Scientist: The target is a STAS/SEC14 domain-containing protein from Hymenobacter, possibly just one domain of it, and the binder is a nanobody.

Target: MLTSTVATVFTNAVGTIEAHPQGYAIVRYHPGMVEIPALQELLMHLGQLLLQRGWRKVLVDSRELTVFRQEVKDWTRANWIAPVIPRPHELVLATLLPNNVFGRLAMAELQLSAASGNLNLNFDDEAAAHAYLGS

Starting nanobody: DVQLVESGGGLVQAGGSLGLSCAASGTSYRIVYMGWYRQAPGKQREMVATSWADGFEFYADSAKGRFTISRDNAKNTVYLQMNSLKPEDTAVYYCNYVERDGGGRALDYWGQGTQVTVSS

The predicted pose of the binder on its target:
Amino acid sequence: MLTSTVATVFTNAVGTIEAHPQGYAIVRYHPGMVEIPALQELLMHLGQLLLQRGWRKVLVDSRELTVFRQEVKDWTRANWIAPVIPRPHELVLATLLPNNVFGRLAMAELQLSAASGNLNLNFDDEAAAHAYLGS
Amino acid sequence: DVQLVESGGGLVQAGGSLGLSCAASGTSYRIVYMGWYRQAPGKQREMVATSWADGFEFYADSAKGRFTISRDNAKNTVYLQMNSLKPEDTAVYYCNYVERDGGGRALDYWGQGTQVTVSS
Repeated sequence: MLTSTVATVFTNAVGTIEAHPQGYAIVRYHPGMVEIPALQELLMHLGQLLLQRGWRKVLVDSRELTVFRQEVKDWTRANWIAPVIPRPHELVLATLLPNNVFGRLAMAELQLSAASGNLNLNFDDEAAAHAYLGS
Repeated sequence: DVQLVESGGGLVQAGGSLGLSCAASGTSYRIVYMGWYRQAPGKQREMVATSWADGFEFYADSAKGRFTISRDNAKNTVYLQMNSLKPEDTAVYYCNYVERDGGGRALDYWGQGTQVTVSS
């Protein structure tokens, strides 16, 4: 189905994947504890969406992200950043940073680990992030 | 090095079933996952299902409820049982094997593919 609006592709306890009509994915993280099996499923859906559509752009809405244990960061590095989960090698990421200081520190740590092919810009304003990815 | 041999493809009428298998040989490291992808003419290759070493299974929406992935770790073999087949399932199905080397990098291997054709 073709639509001119944002469409929800997948949702679980960790987050929601949406498809934006301008050709990028949106990942919206939910508040609460992140469990690895649920994160894995979310990222598998994200990777598949990007590969199926030929997209490389992602809005990462991490504003509600509150708890990100060390084992989850390590898992994300090993499975998403140095990717084992199927996804495009080169991503363009517009990140809405966590509101929580511990979340911001965790996100900064993961961004420093990112593969050299990714471009990541941080935003405080969602409209700016959308404008950046839509240009 | 790593060799993947798919089997079980063929021609089947809509509503029918096929079972695919894929055996990996020559493996050097521990498995991360095995899975199935497919590619229809004029389309990009898409994931169908993956079975991870820790027991996690992922299914594409188009496969959920109709296809079942399973794995025999002793034989390094992955299976895909496909039920309620539809013409849009017509594609070359590729086996995928991923292992993690000593440095933590994914090593990614593919079979040559097996044709599945679903007639109406």

What is the site like?

Colleague: It combines a helical surface, including target Q40, E41, M44 and H45, with a hydrophobic loop from P83 to P86. The binder's CDR2 lays W52, F56 and F58 around target M44, while CDR1 and CDR3 meet the loop. Numbering is sequential along each chain, not an antibody scheme. All structures and outcomes here are computed predictions, plausible but unmeasured.

Scientist: The first step is R100A in the binder. Is that variant worse at binding than the starting design?

Colleague: Yes, it is predicted to be far worse. R100, in CDR3, hydrogen-bonds to target N79 and the backbone of A78. Alanine has neither the reach nor the side-chain donors for that, and the variant has no reliable placement on the target, which suggests those bonds help anchor it.

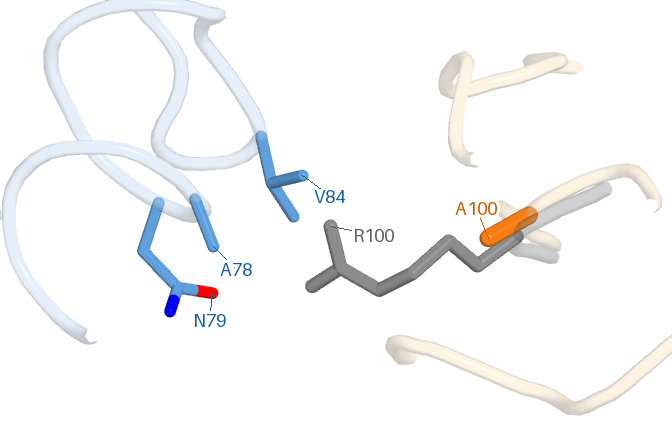
R100A overlaid on the earlier pose near target A78, N79 and V84, with the old side chain gray, the new one orange and target residues blue. Dashes in these pictures mark polar contacts in a single prediction; the text goes by what most predictions agree on, which may be fewer bonds.

Scientist: Would D108N bind better or worse than the starting design?

Colleague: Far better, by prediction, so it is carried forward. The change removes a negative charge from CDR3 while keeping much the same shape. Neither aspartate nor asparagine makes lasting contact with the target here, so the contacts don't explain the gain. An effect on loop conformation or overall charge is possible.

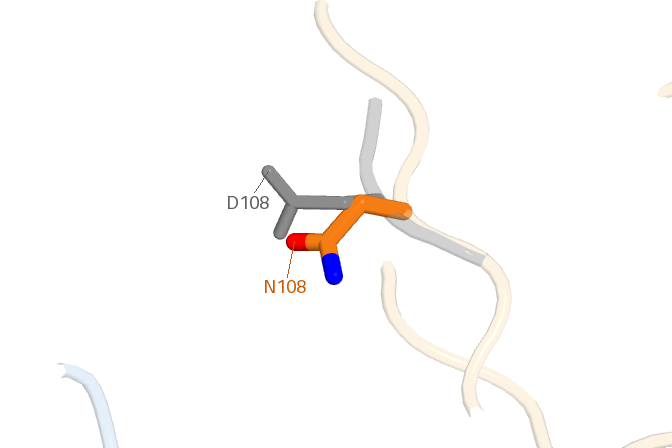
D108N, with no target residue near enough to be drawn.

Scientist: How does adding A106R affect recognition of the target?

Colleague: Predicted recognition looks essentially the same, and alanine stays. In the best design so far, this CDR3 residue only grazes target P83 and V84. Arginine brushes those and P86 too, so there seems to be room for a long side chain, but little for it to grip.

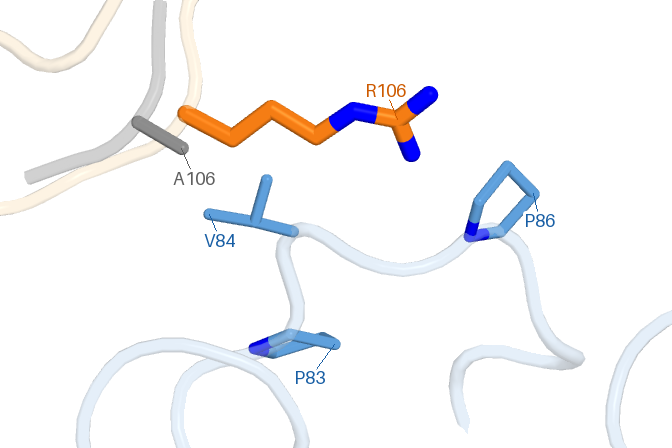
A106R beside target P83, V84 and P86.

Scientist: Is R100F bad news for binding?

Colleague: Yes, modelled binding suffers badly. Phenylalanine is bulky, but its ring cannot replace arginine's hydrogen bonds to target A78 and N79, and no dependable pose emerges. Size alone apparently isn't enough here.

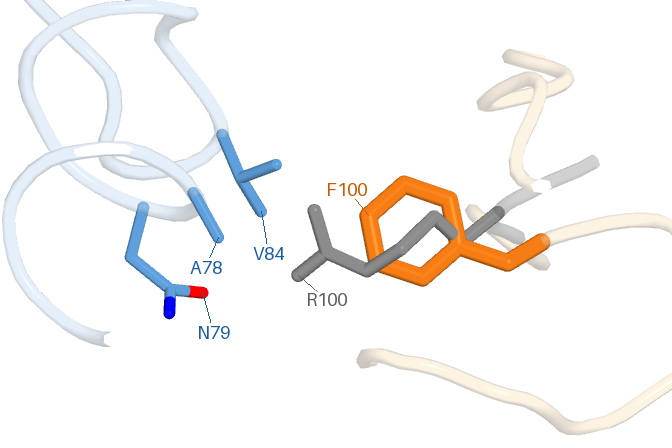
R100F overlaid on the earlier pose, with target A78, N79 and V84.

Scientist: After F56W, does binding go down?

Colleague: Yes, it is predicted to fall sharply. Tryptophan rests against target Q40, E41 and M44, just as phenylalanine does, but nearby binder F58 loses the contact with target Q48 that it has in the best design so far. The larger ring may disturb how its neighbour sits along the helix.

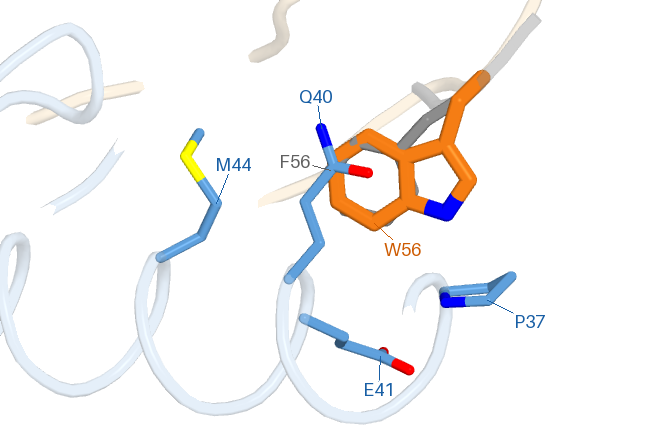
F56W with target P37, Q40, E41 and M44.

Scientist: Which direction does binding move with A106D?

Colleague: Steeply downward, in the prediction. Alanine lightly touches target P83 and V84, whereas the aspartate variant cannot be placed with confidence. Since arginine is tolerated, bulk is an unlikely cause. A negative charge held close to that nonpolar loop is the likelier problem.

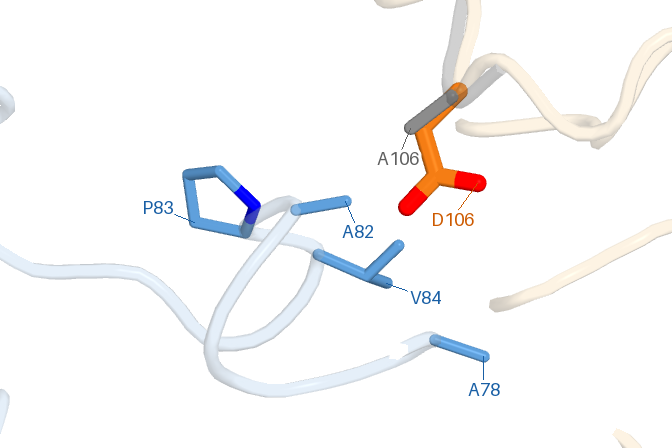
A106D overlaid on the earlier pose, near target A78, A82, P83 and V84.

Scientist: Is the Y33E variant worse at binding than the best design so far?

Colleague: Yes, it is expected to be much worse. Y33, in CDR1, lies against target V84 and P86 and hydrogen-bonds to the V84 backbone. With glutamate the pose becomes uncertain. A carboxylate probably suits this spot poorly, since it offers no broad nonpolar face and is costly to take out of water.

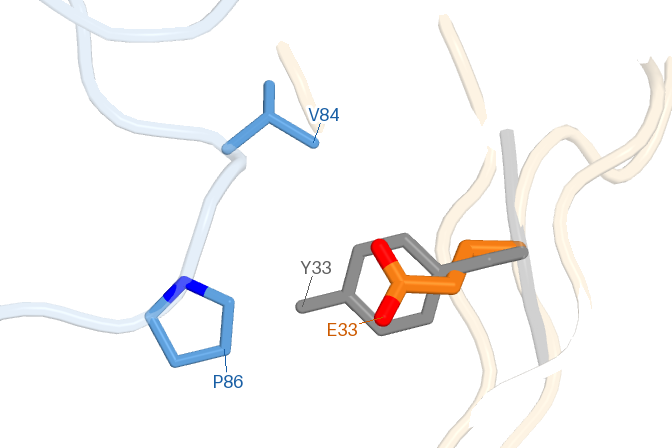
Y33E overlaid on the earlier pose, beside target V84 and P86.

Scientist: Would R100V bind better or worse than the best design so far?

Colleague: Far worse, as computed, with no convincing pose. Valine's short, branched side chain cannot hydrogen-bond to target A78 or N79. Small, aromatic and branched replacements all fare alike, which points to the loss of arginine's long polar reach, and perhaps its charge.

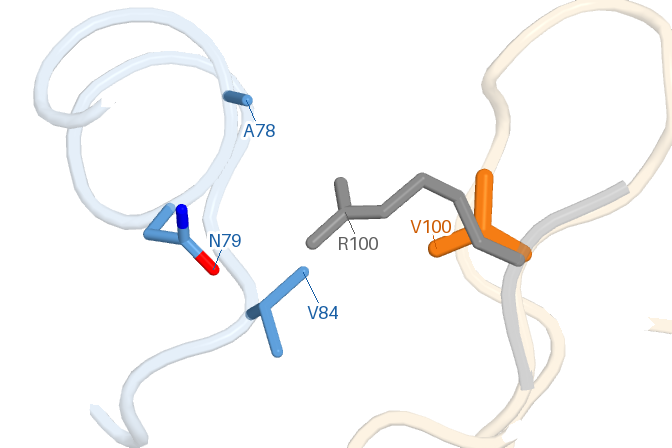
R100V overlaid on the earlier pose, with target A78, N79 and V84.

Scientist: Help me understand what D54Q does to recognition.

Colleague: Predicted recognition suffers greatly. D54, in CDR2, just brushes target Q40, and the glutamine variant has no trustworthy placement. Glutamine removes the charge and lengthens the side chain. So light a contact doesn't explain so large a loss, though the loop may need a short residue here.

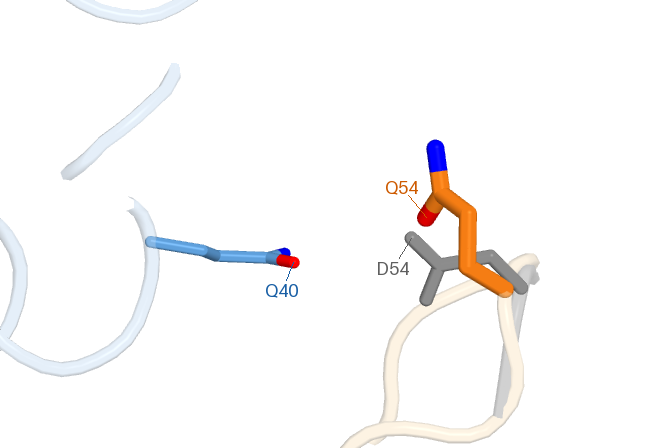
D54Q overlaid on the earlier pose, near target Q40.

Scientist: Is D54P bad news for binding?

Colleague: Yes, predicted binding drops a long way. Aspartate's glancing contact with target Q40 gives way to an unsettled pose. Proline restricts the backbone and removes its amide hydrogen, so it may distort the turn between binder W52 and F56, both of which lie against the target.

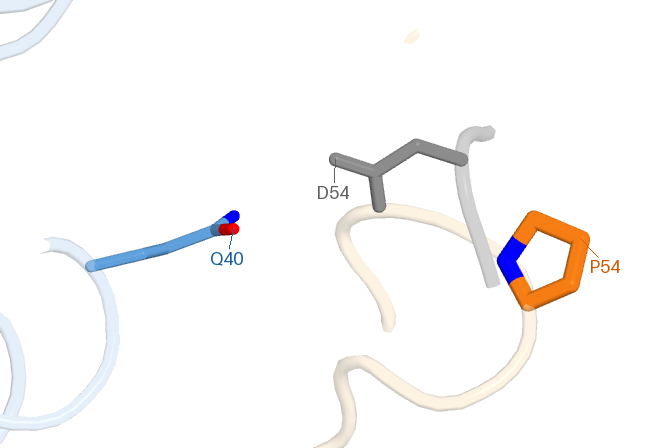
D54P overlaid on the earlier pose, near target Q40.

Scientist: Does binding go down after D54N?

Colleague: No, it is predicted to go up, and the change joins D108N in the best design so far. Where aspartate only grazes target Q40, asparagine hydrogen-bonds to it. The gain could come from that bond or from losing the charge while staying short. Glutamine carries the same amide, so length appears to matter.

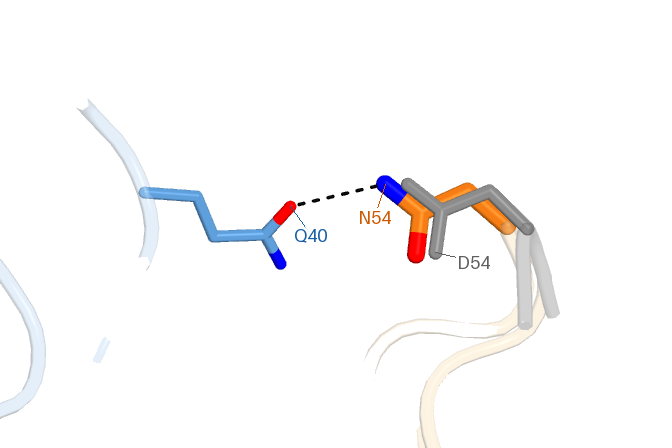
D54N beside target Q40.

Scientist: Which way does binding move with F58L?

Colleague: Far downward, by prediction. F58 lies across target M44, H45 and Q48, and with leucine the binder's position is no longer well defined. Leucine is still hydrophobic, so this stretch of helix seems to call for the wider, flatter surface of a ring.

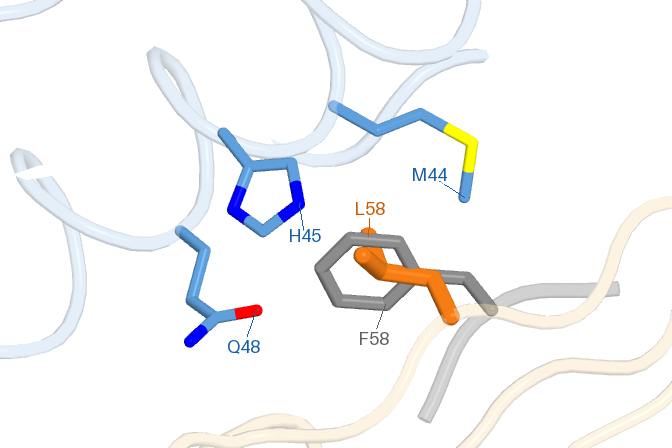
F58L with target M44, H45 and Q48.

Scientist: Is Y33D worse at binding than the best design so far?

Colleague: Yes, far worse in the model. At this step Y33 rests on target V84 and P86 without its earlier hydrogen bond, yet aspartate still leaves no reliable pose. Together with the glutamate result, that suggests the harm lies in trading a ring for an acid against the hydrophobic loop.

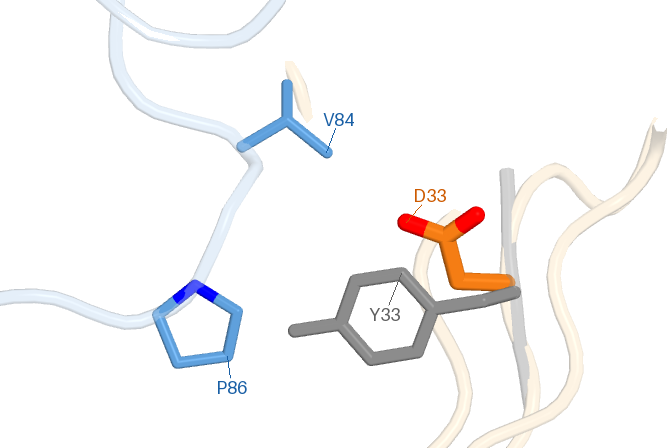
Y33D overlaid on the earlier pose, beside target V84 and P86.

Scientist: Would V98N bind better or worse?

Colleague: Worse than the best design so far, though the predicted loss is smaller than in the previous step. Both valine and asparagine at this CDR3 position only skim target V84, so the contacts don't account for it. A polar amide may be less comfortable beside that nonpolar side chain.

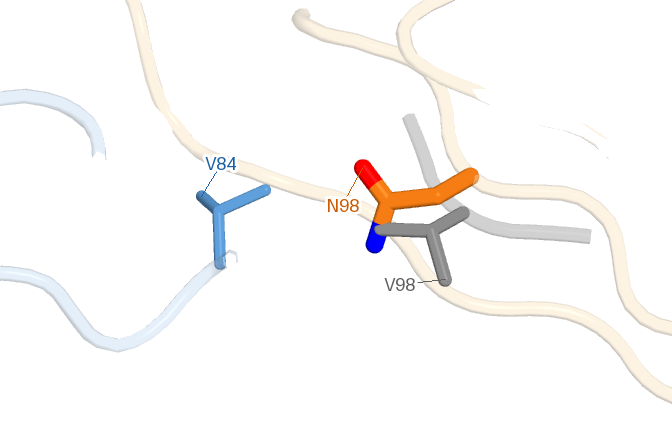
V98N near target V84.

Scientist: What is the effect of N54S on recognition?

Colleague: Predicted recognition improves, so serine replaces asparagine in the best design so far. It gives up the hydrogen bond to target Q40 and merely brushes that residue, so the bond looks dispensable. Elsewhere, binder framework Q44 gains a hydrogen bond to the backbone of target L51. The smaller residue may let the whole nanobody settle a little differently.

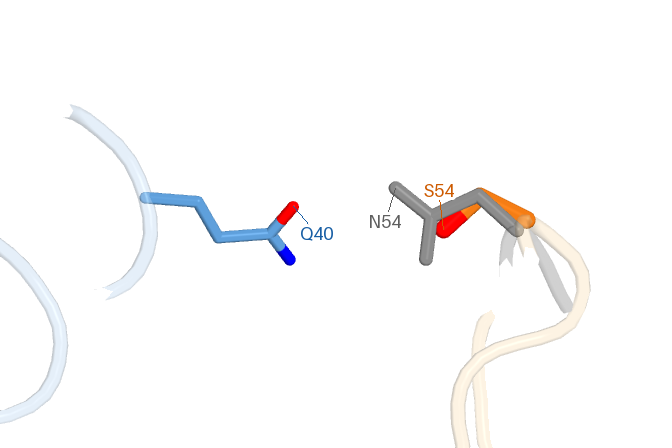
N54S beside target Q40.

Scientist: Is S28I bad news for binding?

Colleague: No, the prediction is neutral, and serine stays. Neither residue at this CDR1 position holds a steady contact with the target. Binder A106 loses its packing against target V84 in the variant, with no evident net cost.

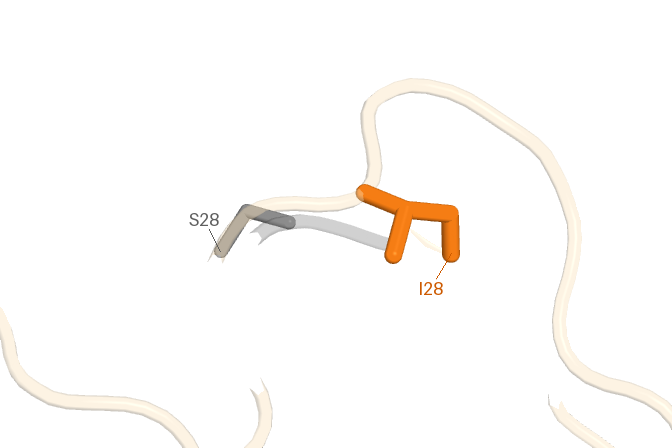
S28I, with no target residue near enough to be drawn.

Scientist: Which design comes out best overall?

Colleague: The one carrying D54S and D108N. It is predicted to bind far better than the start, with a confidently modelled interface.

Final nanobody: DVQLVESGGGLVQAGGSLGLSCAASGTSYRIVYMGWYRQAPGKQREMVATSWASGFEFYADSAKGRFTISRDNAKNTVYLQMNSLKPEDTAVYYCNYVERDGGGRALNYWGQGTQVTVSS

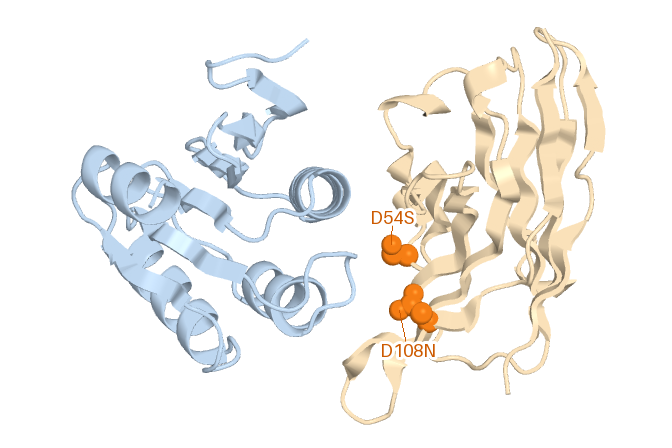
The whole final complex, with the target pale blue, the binder pale orange and the changed side chains, S54 and N108, as orange spheres.

Scientist: So what does this target want from a binder?

Colleague: The predictions favor an aromatic CDR2 around target M44. Binder W52 bridges the helix and the loop's V84 and I85, while F56 and F58 cover the helix. Fit seems to matter, since phenylalanine is strongly preferred over tryptophan at 56 and over leucine at 58. From the framework, binder M47 lies against target M44, Q48 and P86, and binder Q44 hydrogen-bonds to the backbone of target L51 and Q52.

At the target's loop, they favor nonpolar cover, with binder V32 and A106 against V84 and binder Y33 against P86. Next to it, they favor arginine at binder 100, reaching target A78 and N79. The roles of binder V32, Q44, M47 and W52 rest on contacts alone, as no step changes them.

The predicted gains come from positions with little or no contact: a short, uncharged polar residue at binder 54, with serine the best of those tried, and asparagine in place of aspartate at 108. The predictions argue against acids at 33, aspartate at 106, nonpolar replacements at 100, glutamine or proline at 54, and asparagine at 98.